Substitutions in a minibinder against a phosphohistidine phosphatase

The starting design was a helical minibinder of 63 residues, modelled with its second helix lying against a phosphohistidine phosphatase from a Gammaproteobacteria bacterium. Every structure and binding outcome described here came from computational prediction, not measurement.

Target sequence: MVNAVSPDAETIDVVLMRHGEARALAGKDAARPLTQWGSAAVQAAAHKLAKKSPSAQGVRSSPYLRARQTAEIVSEVLNLPLLPESAELVPSGDSDQLVAWLLAEAQPVIWVFHMPLIGRLIHDLTGCDVFPKTASVFGLKLFPGAPSRHQHQLEWQL

Starting binder sequence: QPLSPETQERYRAWMEKYPHGEKADDALDALEREDRRRNGGRGEDDDEEVDERLLERLQREAA

Predicted complex (target, then binder):
């Protein structure tokens, strides 16, 4: 739903999601796959997300397997294309760079990535402190014409 | 579906030590798997041993 905002102050609805529960036994950290519990939790979260009727036009993830697999499930459940993965979304990513990217990109996207980055990004954008467990999903409303920090809204959480 | 209060406290303690570390997500995943196991989740036999070793190693490296 678009809040009553002037045509010149367009808003962007974005969705931020932490990957599902992953196995410990994948060898390299980036190669840890989702567990069966993680996959089921992601499917459940994706169905709840679909009921929100998000305006998202694609799903983007970090290159880590658990995030890619999460994005694949979300893509299938919501019937959205998978966008190219992005190294800016790895766990050691820079929240300031993501803030700038989200505000510069007008297209609504579902972003699948990791703690601690997702929690820091939500705080930087909205001023809210959240506790993003695996498979949690956050809906935000961004105001690209506004100052970059703390001016945006956390609308809902799954 | 919130994590138990005990696990939330452990999350915060880990985040203070590893705010930007590449292994912070891995450690938080391990804590969450441990929480699920302790609260009646089905056994994840191989993951439990790996999680314990990982958390012990990261604690030593952070000291």
């Amino acid at each position: 739903m678009v809040n009553a905002v002037s045509p010149d102050a367009e808003t962007i609805d974005v969705v931020l999601m932490r990957h599902g529960e992953a196995r410990a036994l994948a060898g390299k950290d980036a190669a840890r796959p989702l567990t069966q519990w993680g996959s089921a939790a992601v499917q459940a979260a994706a169905h709840k997300l679909a009921k929100k009727s998000p305006s998202a036009q694609g799903v983007r993830s970090s290159p880590y397997l658990r995030a890619r697999q999460t994005a694949e499930i979300v893509s299938e459940v919501l019937n959205l294309p998978l966008l190219p993965e992005s190294a800016e979304l790895v766990p050691s990513g820079d929240s300031d760079q993501l803030v700038a990217w989200l505000l510069a990109e007008a297209q609504p996207v579902i972003w699948v990535f990791h703690m601690p980055l997702i929690g820091r990004l939500i705080h930087d954008l909205t001023g809210c402190d959240v506790f993003p467990k695996t498979a949690s999903v956050f809906g935000l409303k961004l105001f690209p014409g506004a100052p970059s920090r703390h001016q945006h809204q956390l609308e809902w959480q799954l | 579906q919130p994590l138990s209060p005990e696990t939330q406290e452990r999350y915060r303690a880990w985040m203070e030590k590893y705010p930007h570390g590449e292994k912070a997500d891995d450690a938080l995943d391990a804590l969450e798997r441990e929480d699920r196991r302790r609260n009646g989740g089905r056994g994840e036999d191989d993951d439990e041993e790996v999680d314990e070793r990982l958390l012990e190693r990261l604690q030593r490296e952070a000291a």

On the second helix, binder D25, D29 and E32 faced a basic pocket lined by target R18, H19, R32, R66 and H114. Further along, binder R36 reached target E21 and W37. On the flanks, binder M15 in the first helix lay against target M115 and P116, while binder D47 and V50 in the third met the target loop from R23 to L25. Each new design was built on, and compared with, the best one so far, called the parent sequence.

Under R36Q, predicted affinity for the target went down. The arginine had formed a salt bridge with target E21 and rested against target W37. Glutamine is shorter and cannot supply that charge, a plausible cause, although no reliable bound structure emerged to confirm it.

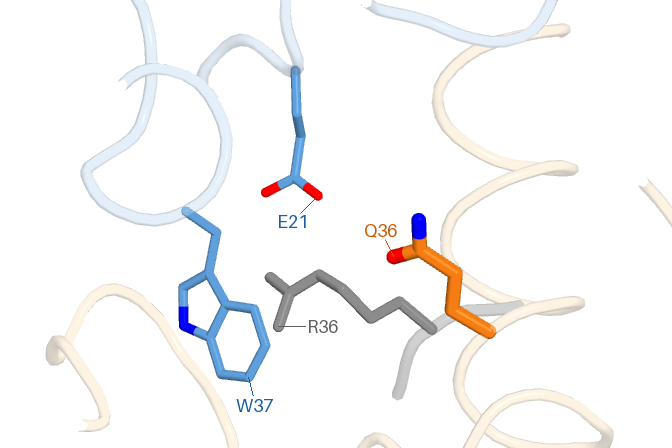
R36Q beside target E21 and W37, with the old side chain in gray, the new one in orange and target residues in blue. The close-ups each come from a single predicted structure, whose polar contacts are dashed; some don't hold up in repeat predictions, and the text doesn't count them.

Introducing Y11M, D29I and D47E brought a decline in predicted binding. Binder Y11 had hydrogen-bonded to target R18, binder D29 had paired with target R18, R32 and R66, and binder D47 with target R23. Removing a carboxylate from among arginines looked costly, but the new complex was uncertain and no substitution could be blamed alone.

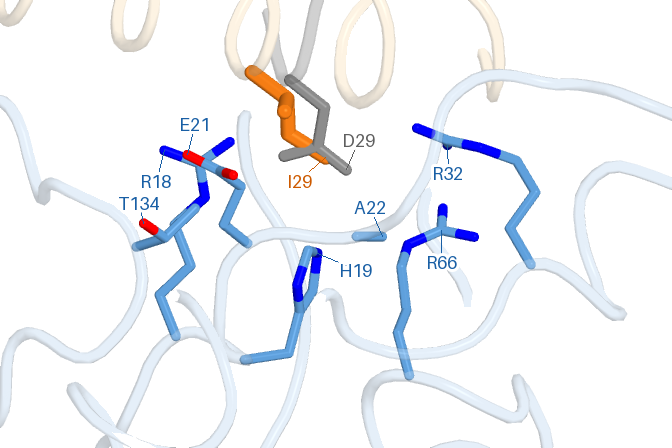
D29I with target residues including R18, R32 and R66.

The binder with R36I was predicted to underperform the parent sequence. It could not be placed on the target with confidence. Isoleucine offered a nonpolar surface for target W37 but no charge for target E21, suggesting that hydrophobicity could not stand in for the arginine.

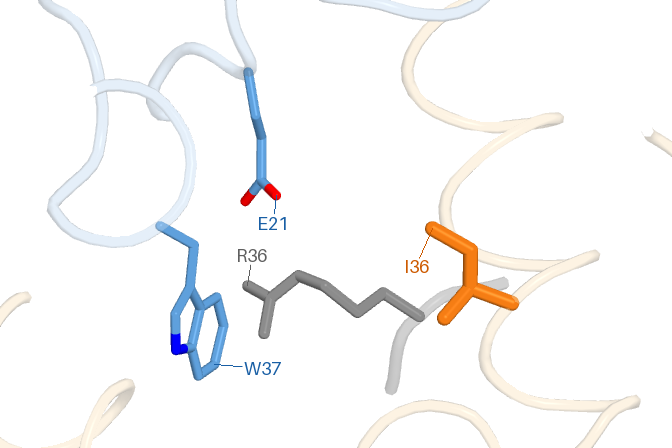
R36I beside target E21 and W37.

Under H20D, D25E and D26L, computed affinity went up. Binder position 20 lost its contact with target R120. Binder E25 kept the salt bridges to target R18 and R66 and the hydrogen bonds to target H19, H114 and the M115 backbone, while its packing moved from target P91 to H19. Binder D26 had paired with target R32 but sat near the like charge of target D29; leucine removed that repulsion and nestled against target L25, D29 and R32. This design could not separate the three effects, and all three substitutions entered the parent sequence.

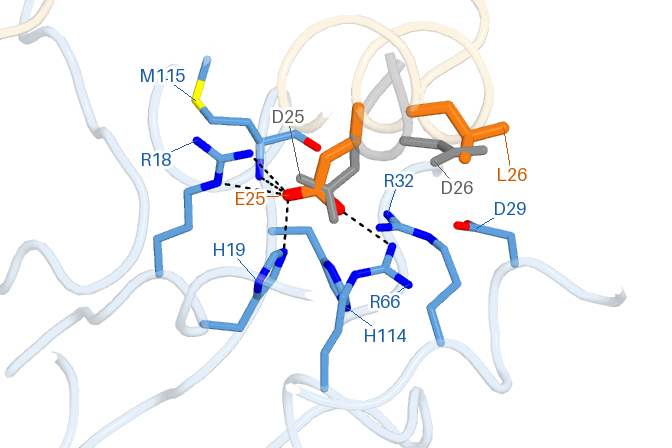
D25E and D26L among target R18, H19, D29, R32, R66, H114 and M115.

Introducing E25L, D29E and R33F produced a steep decline in predicted binding, and no dependable bound arrangement. Leucine could not reproduce the polar network of binder E25, probably a serious loss. However, binder D29 had paired with target R18 and R32, and binder R33 had hydrogen-bonded to the backbone of target A22, so altering them may also have mattered.

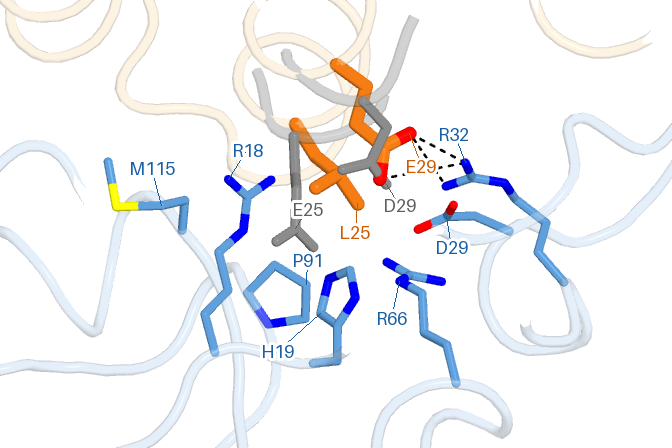
E25L and D29E with target residues including R18, H19, R32 and R66.

The binder with G21A, E25D and L26D fell short of the parent sequence in predicted binding. Binder A21 gained packing against target P91, S92 and P116, but the other two substitutions restored the starting aspartates. Binder D26 again sat near the negative charge of target D29, despite pairing with target R32 and R66, and binder D29 lost its salt bridge to target R18.

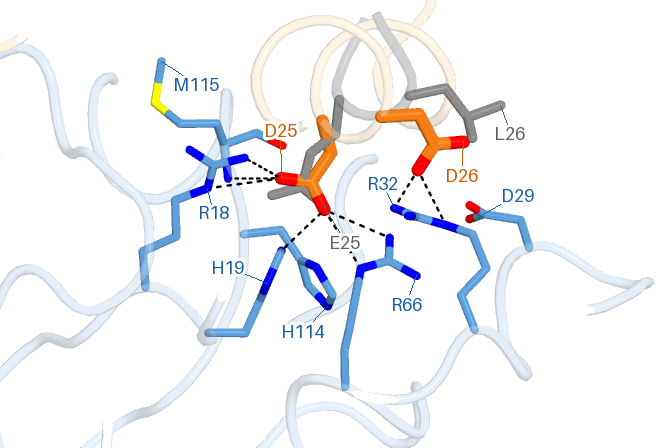
E25D and L26D with target residues including R18, D29, R32 and R66.

Under Y11F, E25I and R36K, modelled affinity dropped. Binder F11 lay against target M115 and F131, as the tyrosine had in the parent sequence. Binder K36 kept the bridge to target E21 but left target W37. The greatest change in contacts was at binder I25, which gave up the whole polar network and touched only target P91, making it the likeliest cause.

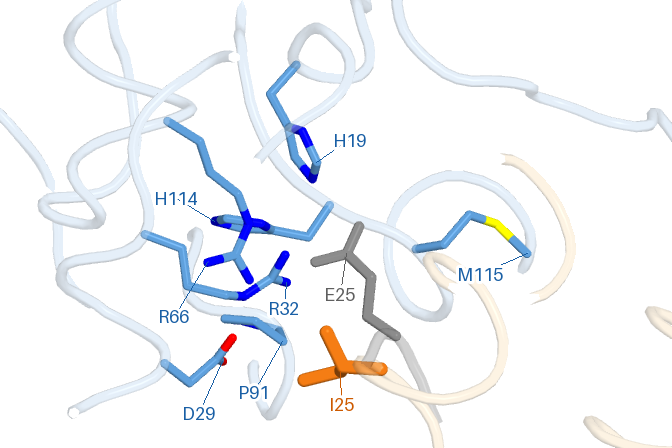
E25I with target residues including H19, R66, P91 and H114.

Introducing R36I, this time into the updated parent sequence, gave a decline in expected binding. The isoleucine made no lasting contact, and binder D47 lost its salt bridge to target R23. Binder R42 took over the contacts with target E21 and W37, apparently without making up the loss.

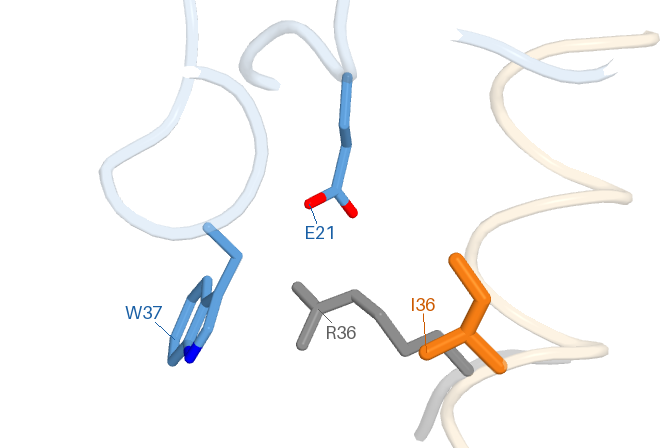
R36I with target E21 and W37.

The binder with Y11K was predicted to outbind the parent sequence. The lysine stayed against target F131, left target M115 and came near the like charge of target R18. Elsewhere, binder M15 gained packing with target F131, and binder R36 with target E21. These mixed changes did not clearly explain the improvement. K11 was carried forward.

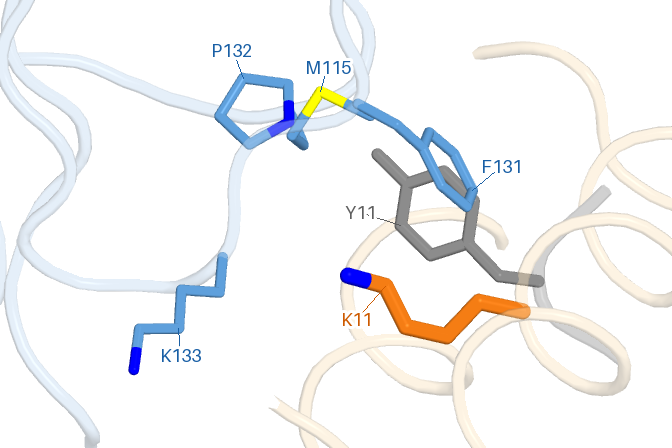
Y11K beside target M115, F131, P132 and K133.

Under E22S, E25D and D45E, predicted affinity fell. Binder E22 had hydrogen-bonded to target Y64 and rested against target D29 and P91, whereas serine only grazed the surface. Binder D25 kept the pocket's polar contacts, but binder D29 again lost its bridge to target R18. New contacts from binder E45 to target T35 and Q36 evidently did not compensate.

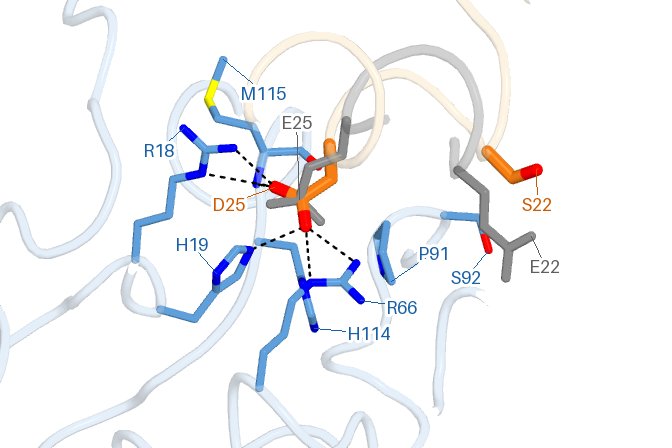
E25D and E22S with target residues including R18, R66, P91 and S92.

Introducing E25D alone led to a decline in computed binding. Aspartate kept the same salt bridges and hydrogen bonds, but leaned on target P91 instead of H19, and binder L26 lost contact with target D29. Glutamate's extra methylene therefore seemed useful in itself, perhaps letting the carboxylate reach the pocket while neighbouring residues stayed well seated.

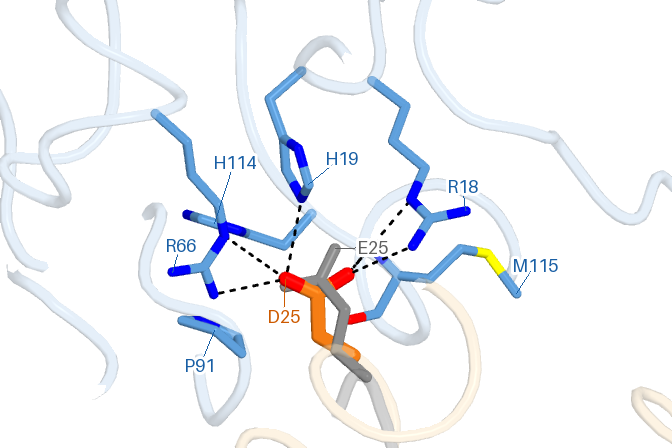
E25D among target R18, H19, R66, P91, H114 and M115.

The binder with E22S alone underperformed the parent sequence in the predictions. Serine relieved a like-charge approach to target D29 but gave up the hydrogen bond to target Y64 and most of the packing. Binder E25 also lost its bonds to target R18 and the M115 backbone, suggesting that binder E22 helped position it.

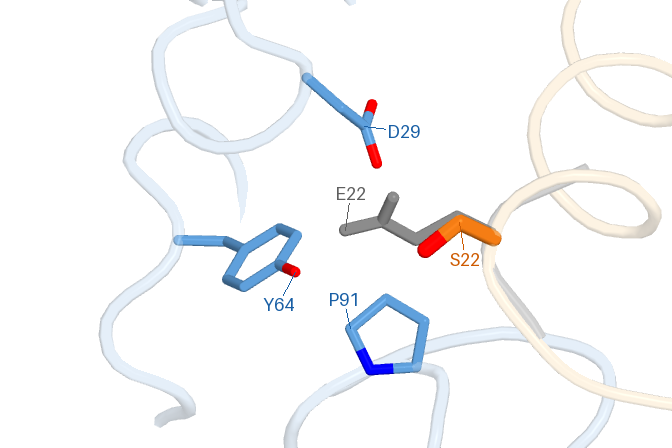
E22S beside target D29, Y64 and P91.

Under G21A, E22G and L26Q, expected affinity went down. Binder A21 again met target P91, S92 and P116, but binder G22 and Q26 made only glancing contact. The binder shifted, and its N-terminus moved from target K133 to target D129, V130 and F131. Weaker anchoring at the start of the second helix may have allowed this movement.

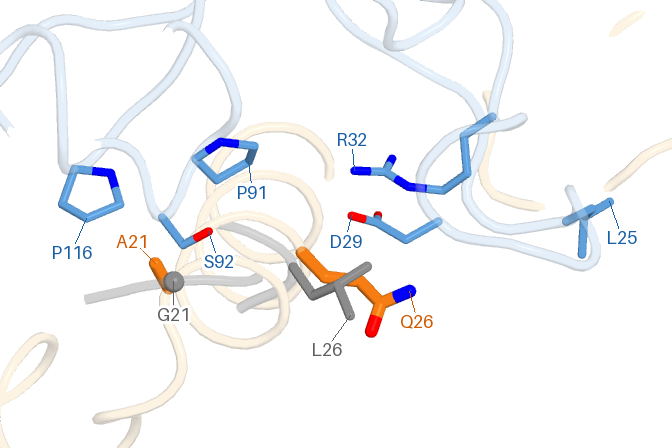
G21A and L26Q with target L25, D29, R32, P91, S92 and P116.

Introducing D45E gave no appreciable shift in predicted binding. This binder loop position had lacked a stable contact and now hydrogen-bonded to target R23 through its backbone, an interaction that does not require a glutamate side chain. The substitution was not kept.

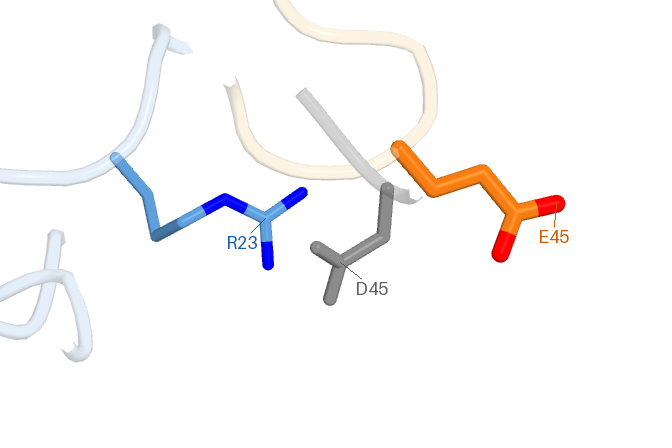
D45E beside target R23.

The binder with R12H, R36K and V50A was predicted to bind less well than the parent sequence. Binder H12 preserved contact with target F131. Binder K36 paired with target E21 but missed target W37, and the small binder A50 scarcely reached target A24. Binder D47 also let go of target R23 and A24, suggesting that this flank had loosened.

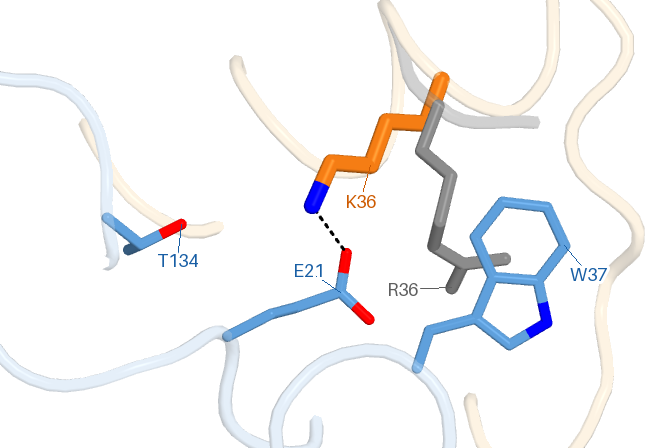
R36K beside target E21, W37 and T134.

Under E25N, R36K and D45E, computed affinity fell sharply. Binder N25 hydrogen-bonded to target R66 and the M115 backbone but, being neutral, formed no salt bridges, and it lost target H19 and H114. Binder K36 hardly reached target E21, and binder E45 found no steady partner. Since D45E alone had made little difference, the other two substitutions were the probable causes.

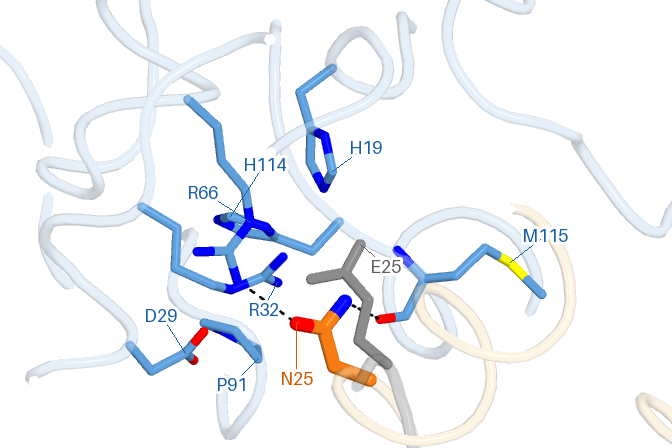
E25N with target residues including H19, R66, H114 and M115.

The best design overall carried Y11K, H20D, D25E and D26L. Its interface was modelled with confidence, and it was predicted to bind far better than the starting design.

Final binder sequence: QPLSPETQERKRAWMEKYPDGEKAELALDALEREDRRRNGGRGEDDDEEVDERLLERLQREAA

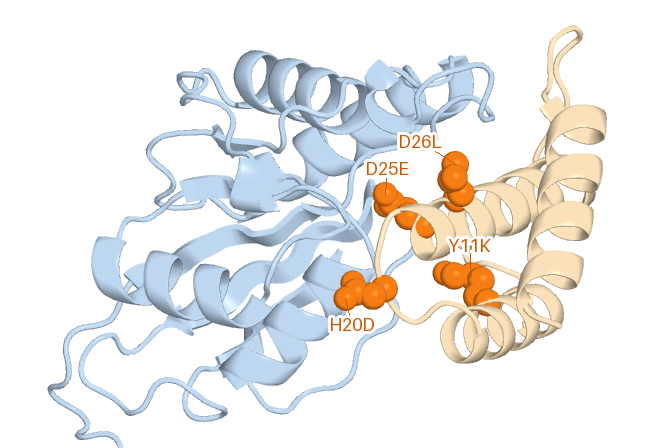
The whole final complex, with the target in pale blue, the binder in pale orange and side chains that differ from the start as orange spheres.

Against this target, the predictions favored an acidic helix face, with binder E25, D29 and E32 meeting the arginines of the pocket. Binder position 25 appeared to need both the charge and the reach of glutamate, as every design that replaced E25 did worse. Around this core, the predictions favored binder E22 reaching target Y64, and binder R36 spanning target E21 and W37. Lysine was preferred to tyrosine at binder position 11, for unclear reasons. Leucine seemed to suit binder position 26, beside target D29, although neither it nor binder D20 was tested alone.

The changes to avoid, by the same predictions, were shortening or neutralizing binder E22 or E25 and replacing binder R36. Less certainly, because the evidence came from combined substitutions, it appeared best to keep aspartate at binder position 29 and to leave binder D47 and V50 against target R23 and A24.